Side-chain substitutions in an antibody Fv against an AB hydrolase-1 domain-containing protein

The target was an AB hydrolase-1 domain-containing protein from asterids, possibly just one domain of it: MENIQHKYVEVRGLKLHVAEIETGPAVVFLHGFPEIWYSWRHQMIALSTAGFRAIAPDYRGYGLSEMPPEPEKTTFRDLIDDLLAILDSFGIPKVFSKFTA

Starting Fv, with heavy chain (HC) and light chain (LC) each numbered sequentially: VH: DVQLQESGPSLVKPSQTLSLTCSVTGDSINSVYWSWIRKFPGNRLEYMGYVSDSGGTLYNPSLKSRISITRDTSKNQYYLDLNSVTTEDTATYYCANDFQDYWGQGTLVTVSA VL: DIVLTQSPATLSVTPGNSVSLSCRASQSINTVLHWYQQKSHESPRLLIKYAEERESGIPSRFSGSGSGTDFTLSINSVETEDFGMYFCQQTLKKPYTFGGGTKLEIK

Co-folded model of the target and the binder:
Amino acid sequence: MENIQHKYVEVRGLKLHVAEIETGPAVVFLHGFPEIWYSWRHQMIALSTAGFRAIAPDYRGYGLSEMPPEPEKTTFRDLIDDLLAILDSFGIPKVFSKFTA
Amino acid sequence: DVQLQESGPSLVKPSQTLSLTCSVTGDSINSVYWSWIRKFPGNRLEYMGYVSDSGGTLYNPSLKSRISITRDTSKNQYYLDLNSVTTEDTATYYCANDFQDYWGQGTLVTVSA
Amino acid sequence: DIVLTQSPATLSVTPGNSVSLSCRASQSINTVLHWYQQKSHESPRLLIKYAEERESGIPSRFSGSGSGTDFTLSINSVETEDFGMYFCQQTLKKPYTFGGGTKLEIK
């Protein structure tokens, strides 16, 4: 766990938390509900030993990510747009990104 | 390590504003937001809210019309203002970092006529 | 808000005996639950994060378990420095919430 770094990315007016380990080709882990980045901790470490960069964001309103002003109005579109902005910030091409819930 | 210290008055009269300061010092600050938490005389803890380094805030709905949390980035200080206090606001007030592994020593504020 | 219910409110124990403290969430919080100790006149101290991960420097007699809605803090062979308040906290969703606490006191 000591090698996992914690970053915040400004996305559409919110600070969103991202857990990251290593450098190299990127793999993005998307948590389900009710979860946070921590659900991926073991997979992130395993991939890092294989030379991959593992990235696991917390969705808006979850974990260390900021709560939106009206959390009950959060749509699936908001989560997708947040993810795309995070991937852009990390330089990951949109075509190669995966989304799972 | 990060060190946090609360300061402000220990006695506030009903209907007034409770104002506290949290001063942050230390070499390795990775935290992005800073929280206020209070402990009532019956040992109940309440998360009051936070302010982020960009000025974004979140307030507990139970306090939303009375609470303001602000930051002065040049001083590494953040401030709690709680309006229109009553005796039910008597508590020990703490500040903490985003991971809540660092806490201030706490300051007891008594609200009494 | 996610409500955390701690039981019992008070536990009296003779040093050397073992105890278990309960925390129940009003809805699933997966494993995103933390345990704090607070002794008289001190600030809360993080003991266990994410239900089971012991914080650095915490004695091995402290352990945590559970997921979903039911969580347990266990203290094996209670020592005199362990007396005080114990709180659970969820950080799955803001605003974060705390349990009502369990007071561990000498029998």
């Amino acid at each position: 766990m000591e090698n996992i770094q914690h970053k915040y990315v400004e996305v559409r007016g919110l600070k969103l938390h991202v857990a990251e380990i290593e450098t190299g080709p990127a793999v993005v882990f998307l948590h389900g509900f009710p979860e946070i980045w921590y659900s991926w901790r073991h997979q992130m470490i395993a991939l890092s030993t294989a030379g991959f960069r593992a990235i696991a964001p917390d969705y808006r309103g979850y974990g260390l990510s900021e709560m939106p002003p009206e959390p009950e109005k959060t749509t699936f579109r908001d989560l997708i747009d947040d993810l795309l902005a995070i991937l852009d910030s990390f330089g990951i091409p949109k075509v190669f990104s995966k989304f799972t819930a | 390590d990060v060190q946090l210290q609360e300061s402000g008055p220990s006695l506030v009269k009903p209907s007034q504003t409770l104002s506290l300061t949290c001063s942050v010092t230390g070499d390795s600050i990775n935290s992005v937001y800073w929280s206020w938490i209070r402990k009532f005389p019956g040992n109940r803890l309440e998360y009051m809210g936070y302010v982020s380094d960009s000025g974004g805030t979140l307030y507990n709905p139970s306090l939303k019309s009375r609470i303001s949390i602000t930051r002065d980035t040049s001083k590494n200080q953040y401030y709690l203002d709680l309006n229109s206090v009553t005796t039910e606001d008597t508590a020990t007030y703490y500040c903490a970092n985003d991971f809540q592994d660092y806490w201030g020593q706490g300051t007891l504020v008594t609200v009494s006529a | 808000d996610i409500v955390l219910t701690q039981s019992p409110a008070t536990l009296s124990v003779t040093p050397g005996n073992s105890v278990s403290l309960s925390c129940r969430a009003s809805q699933s919080i997966n494993t995103v639950l933390h345990w704090y100790q607070q002794k008289s006149h001190e600030s809360p101290r993080l003991l266990i994060k994410y239900a089971e991960e012991r914080e650095s420097g915490i004695p091995s007699r402290f352990s945590g378990s559970g997921s979903g809605t039911d969580f347990t803090l266990s203290i094996n062979s209670v020592e005199t420095e362990d007396f005080g308040m114990y709180f659970c906290q969820q950080t799955l969703k803001k605003p974060y919430t705390f349990g009502g606490g369990t007071k561990l006191e000498i029998k």

Every structure and binding outcome described here was computed, not measured.

1. With LC L92F, the mutant was expected to be a much weaker binder than the starting parent sequence. In CDR-L3, Leu92 had rested against target Pro34, Glu35 and Tyr62 and shared a backbone hydrogen bond with Gly63. The phenylalanine version could not be placed reliably, perhaps because a rigid ring was too bulky for these target loops.

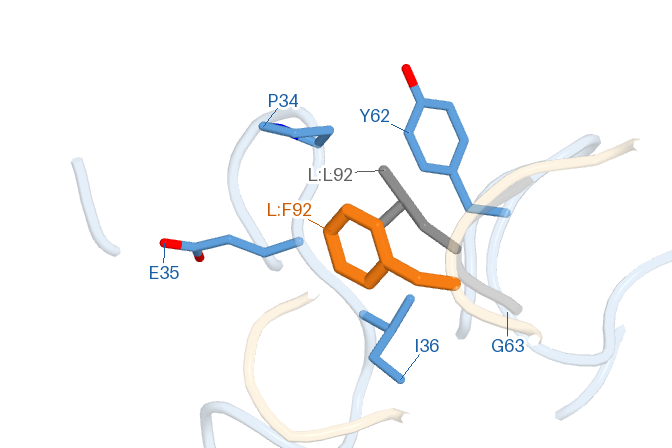
LC L92F beside target Pro34, Glu35, Ile36, Tyr62 and Gly63, with the old side chain gray, the new one orange and target residues blue. Only one of the repeated predictions is pictured each time, with dashes for its possible hydrogen bonds; the text goes by what most predictions agree on, which may be fewer bonds.

2. HC D53V was expected to give a weaker binder. Asp53, in CDR-H2, had formed a salt bridge with target Lys15, which valine cannot do. No dependable binding arrangement emerged, plausibly because the lysine had lost its counter-charge.

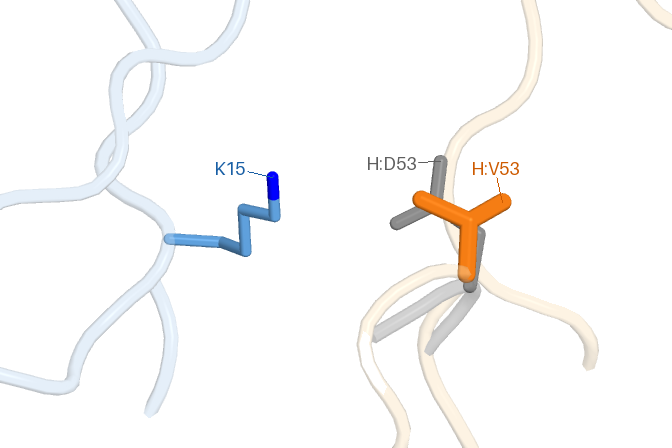
HC D53V with target Lys15.

3. LC P95F left predicted binding about the same and was not kept. Neither residue made a consistent target contact from this CDR-L3 position, which probably explained the indifference. Elsewhere, HC Tyr33 settled against target Tyr8 without evident benefit.

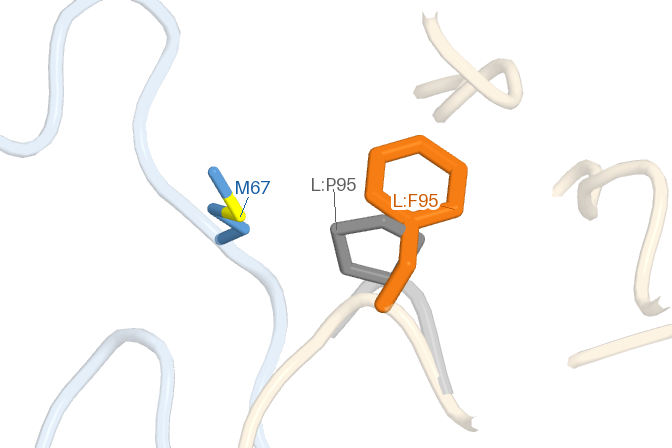
LC P95F shown with target Met67.

4. The HC D53R mutant was expected to be a much weaker binder. The aspartate's salt bridge to target Lys15 was no longer possible, and the modelled complex was uncertain. Placing two positive charges together could explain why arginine fared worse than neutral valine.

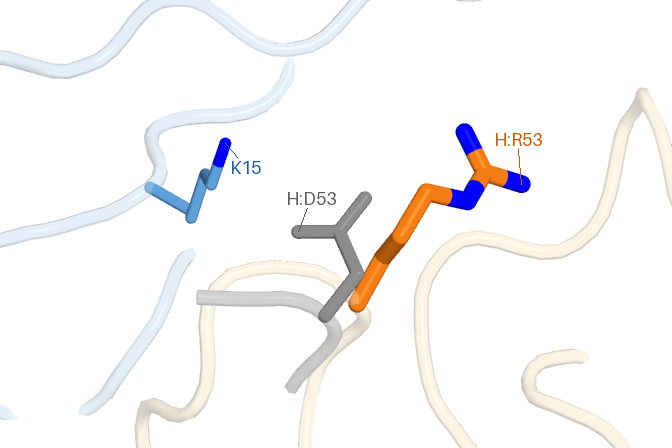
HC D53R and target Lys15, with the mutant overlaid on the parent's pose.

5. HC S54Y, also in CDR-H2, was predicted to make a weaker binder. Serine had only grazed target Glu10 and Lys15, and the mutant had no well-defined placement. There may have been too little room for tyrosine, though the contacts did not establish this.

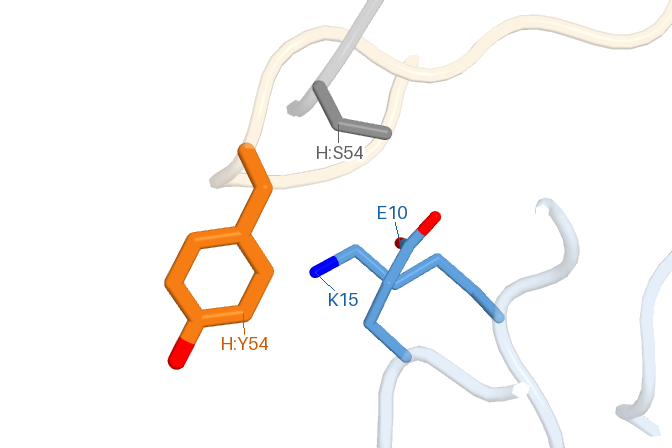
HC S54Y near target Glu10 and Lys15.

6. HC Y33F was expected to yield a stronger binder and entered the parent sequence. In CDR-H1, tyrosine had merely brushed target Tyr8, Gly63 and Leu64, whereas phenylalanine packed against Tyr8, Lys15 and Glu66. Removing the hydroxyl probably let the ring settle onto their nonpolar portions. LC Lys94 also gained a hydrogen bond to the target Leu64 backbone, while HC Ser52 lost one to target Glu66.

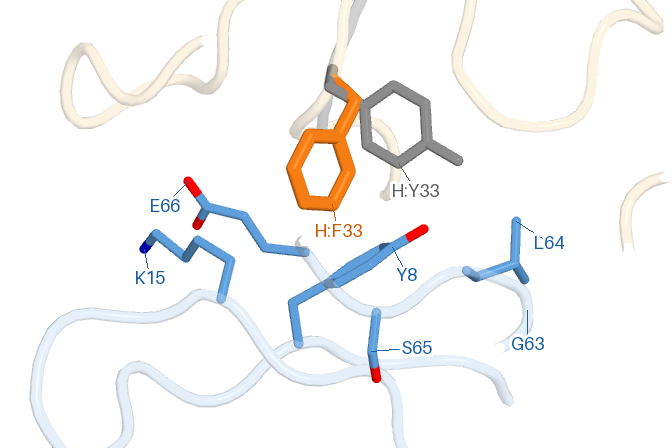
HC Y33F among target Tyr8, Lys15, Gly63, Leu64, Ser65 and Glu66.

7. A stronger binder was expected from HC G56R, which was carried forward alongside HC Y33F. Glycine in CDR-H2 had scarcely reached target Glu66. Arginine formed salt bridges with target Glu10 and Glu66, lay against Glu66 and hydrogen-bonded to the Gly13 backbone. Its long, positively charged side chain apparently suited an acidic patch that glycine had no means of engaging.

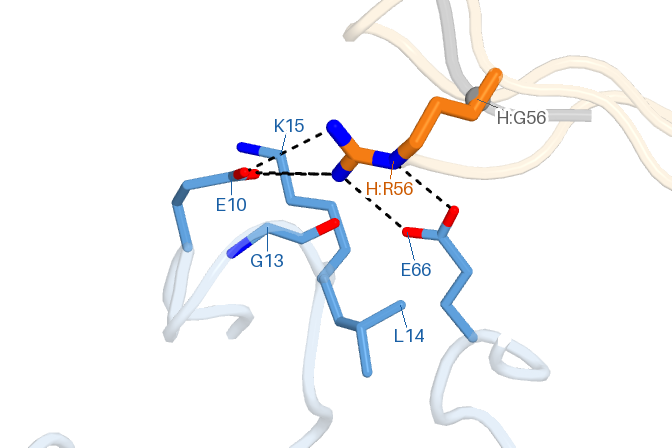
HC G56R with target Glu10, Gly13, Leu14, Lys15 and Glu66.

8. LC K94Q was expected to be a weaker binder than this updated parent sequence. From CDR-L3, Lys94 had hydrogen-bonded to the backbone of target Gly63, Leu64 and Ser65, but glutamine only skimmed Met67. A shorter, neutral side chain presumably held the loop's carbonyls less well. LC Tyr50 gained contact with target Trp37, while HC Ser54 lost a hydrogen bond it had by then formed with target Glu10.

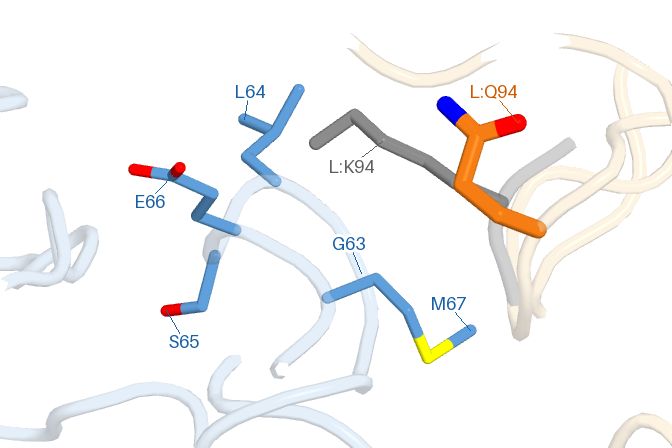
LC K94Q along the target loop from Gly63 to Met67.

9. With HC L58Y, the expectation was a weaker binder. Both side chains leaned on target Met67 from CDR-H2. New packing appeared elsewhere, including HC Tyr50 against target Glu66, but LC Lys94 lost its hydrogen bond to the target Leu64 backbone. The larger ring may have disturbed that loop's fit more than the added contacts could repay.

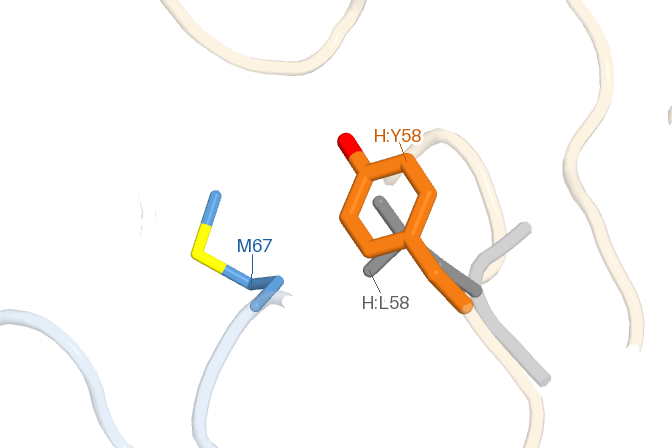
HC L58Y next to target Met67.

10. HC Y50F was expected to produce a much weaker binder. This CDR-H2 tyrosine had only lightly touched target Glu66 and Met67, and phenylalanine made no lasting contact. Target Lys15, however, lost its packing with HC Val32 and Phe33 and its salt bridge with HC Asp53. The hydroxyl may therefore have helped position the heavy chain on the target.

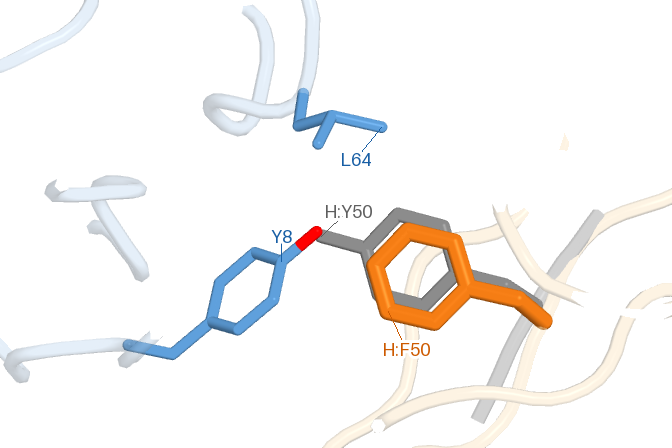
HC Y50F with target Tyr8 and Leu64, the parent binder overlaid on the mutant's pose.

11. For LC Y50V, a much weaker binder was predicted. The CDR-L2 tyrosine had lain against target Ile36 and Tyr38, and with valine no convincing complex was found. A short, branched side chain probably could not cover this hydrophobic surface.

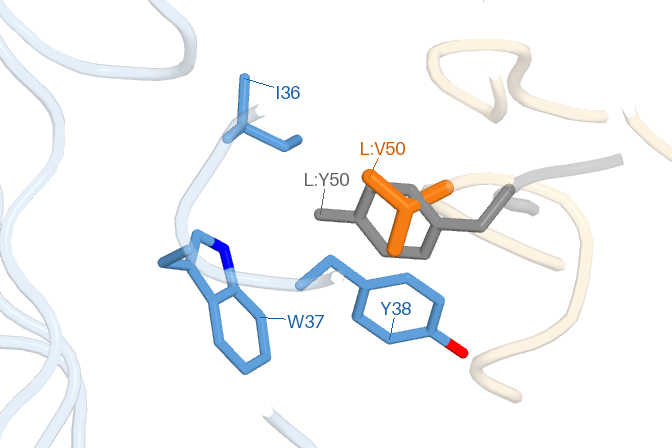
LC Y50V beside target Ile36, Trp37 and Tyr38.

12. The LC K94M mutant was expected to be a much weaker binder. Lysine's hydrogen bonds to the target backbone gave way to a glancing contact with target Met67. HC Phe33 gained target Leu64 but lost Lys15 and Glu66, and HC Val32 also lost target Lys15. Methionine is long but cannot donate hydrogen bonds, so this result and the glutamine one suggested that lysine's charged tip mattered.

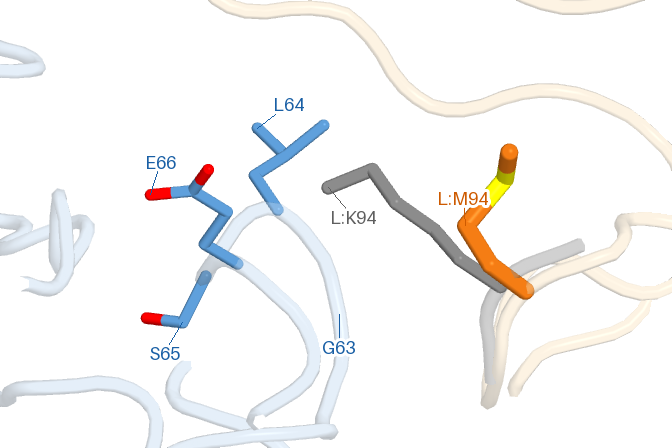
LC K94M with target Gly63, Leu64, Ser65 and Glu66.

13. LC N30Y, in CDR-L1, was expected to make a much weaker binder. Asparagine had made only marginal contact with target Pro34, Glu35 and Ser39, and the mutant's position on the target was unresolved. Crowding was possible, but those slight contacts did not explain so large a loss.

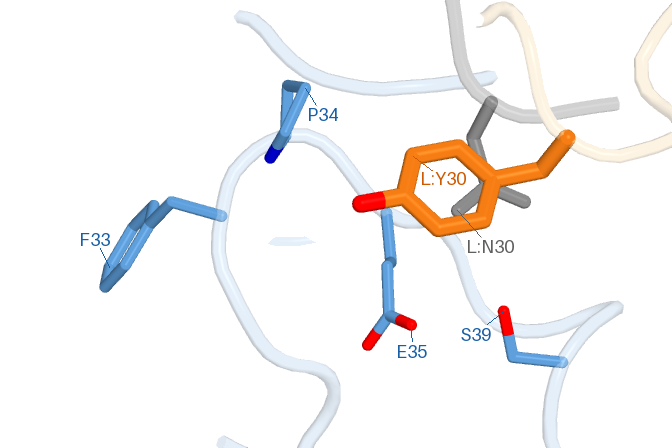
LC N30Y near target Phe33, Pro34, Glu35 and Ser39.

14. A much weaker binder was expected with LC Y50E. The ring that had covered target Ile36 and Tyr38 was gone, and no trustworthy arrangement was obtained. Glutamate likely supplied too little nonpolar surface, and its charge would be costly to bury there.

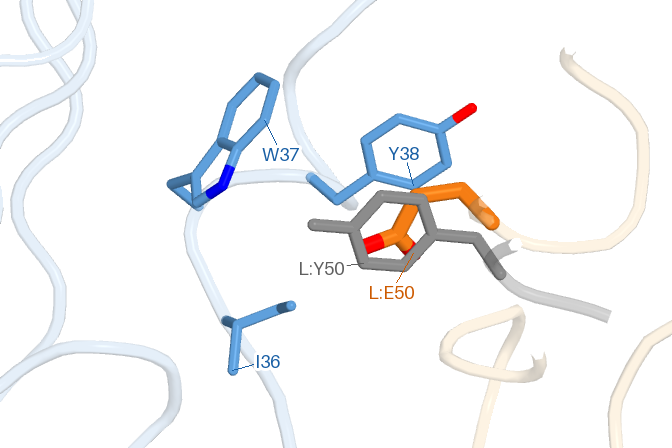
LC Y50E with target Ile36, Trp37 and Tyr38.

15. LC T91V was expected to be a stronger binder and became the parent sequence. Threonine and the similarly shaped valine both made only faint contact with target Gly63 from CDR-L3. Nearby, LC Lys94 gained packing against target Leu64 and lost its hydrogen bond to the Ser65 backbone. The contacts offered no clear explanation, though exchanging a hydroxyl for a methyl may have adjusted the binder's own loop.

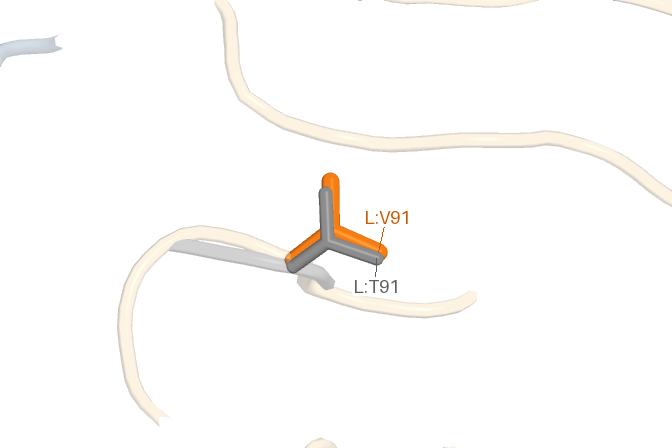
LC T91V, with no target residue close enough to draw.

16. LC E53L was expected to bind about as well as the parent sequence and was not adopted. In CDR-L2, leucine kept the glutamate's contact with target Met1 but not its hydrogen bond to Tyr38. LC Glu52 picked up a hydrogen bond to that tyrosine, which may have compensated.

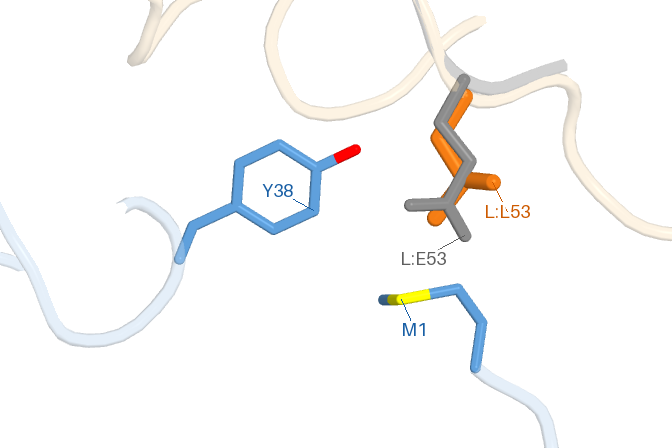
LC E53L alongside target Met1 and Tyr38.

17. With LC Y50T, the Fv was expected to be a weaker binder. Threonine touched and hydrogen-bonded to target Tyr38 but lacked tyrosine's packing against Ile36. That partial replacement might explain why it cost less than valine or glutamate while still falling short of the aromatic ring.

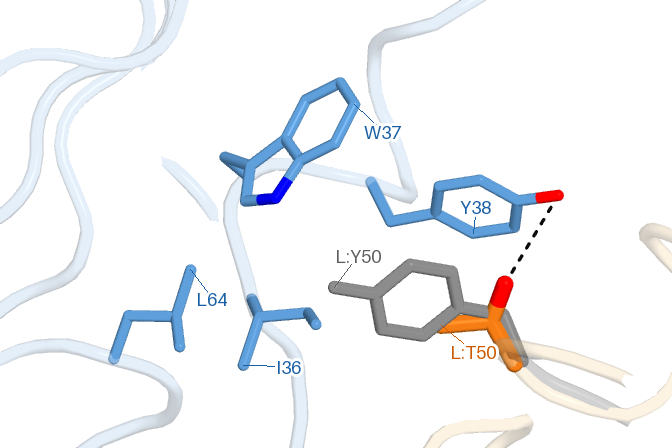
LC Y50T among target Ile36, Trp37, Tyr38 and Leu64.

The best design combined HC Y33F, HC G56R and LC T91V. It had a confidently modelled interface and was expected to be a much stronger binder than the starting Fv.

Final sequence: VH: DVQLQESGPSLVKPSQTLSLTCSVTGDSINSVFWSWIRKFPGNRLEYMGYVSDSGRTLYNPSLKSRISITRDTSKNQYYLDLNSVTTEDTATYYCANDFQDYWGQGTLVTVSA VL: DIVLTQSPATLSVTPGNSVSLSCRASQSINTVLHWYQQKSHESPRLLIKYAEERESGIPSRFSGSGSGTDFTLSINSVETEDFGMYFCQQVLKKPYTFGGGTKLEIK

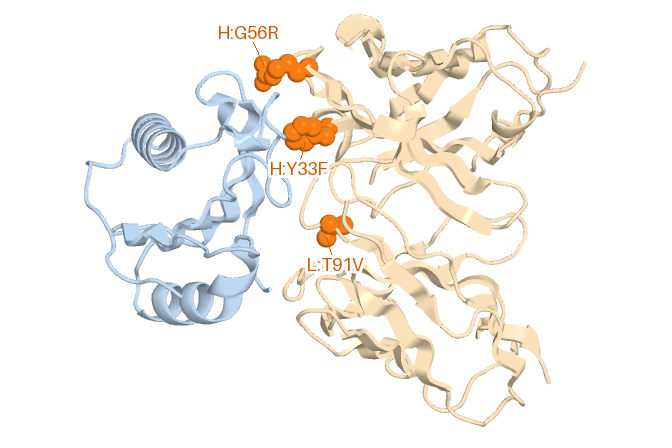
The whole final complex, with the target pale blue, the binder pale orange and the substituted side chains as orange spheres.

On the heavy chain, the predictions favored a nonpolar ring at position 33 against target Tyr8, Lys15 and Glu66, supported by complementary charges: HC Asp53 for target Lys15, and HC Arg56 for target Glu10 and Glu66. They also preferred small, polar Ser54, aliphatic Leu58 and Tyr50 on the HC, the last hydrogen-bonding to the target Met67 backbone in the final model. HC Asp98 and Phe99 also contacted the target but were never varied.

On the light chain, the predictions favored aromatic Tyr50 over target Ile36 and Tyr38, LC Leu92 against target Pro34, Glu35 and Tyr62, and LC Lys94 as a charged hydrogen-bond donor to the backbone around target Leu64. Valine was preferred to threonine at LC 91. The substitutions to avoid, judging by predicted binding, were those that removed or reversed the HC Asp53 charge, took away the HC Tyr50 hydroxyl, replaced LC Tyr50 or Lys94, or put bulky aromatics at LC 30, LC 92, HC 54 or HC 58.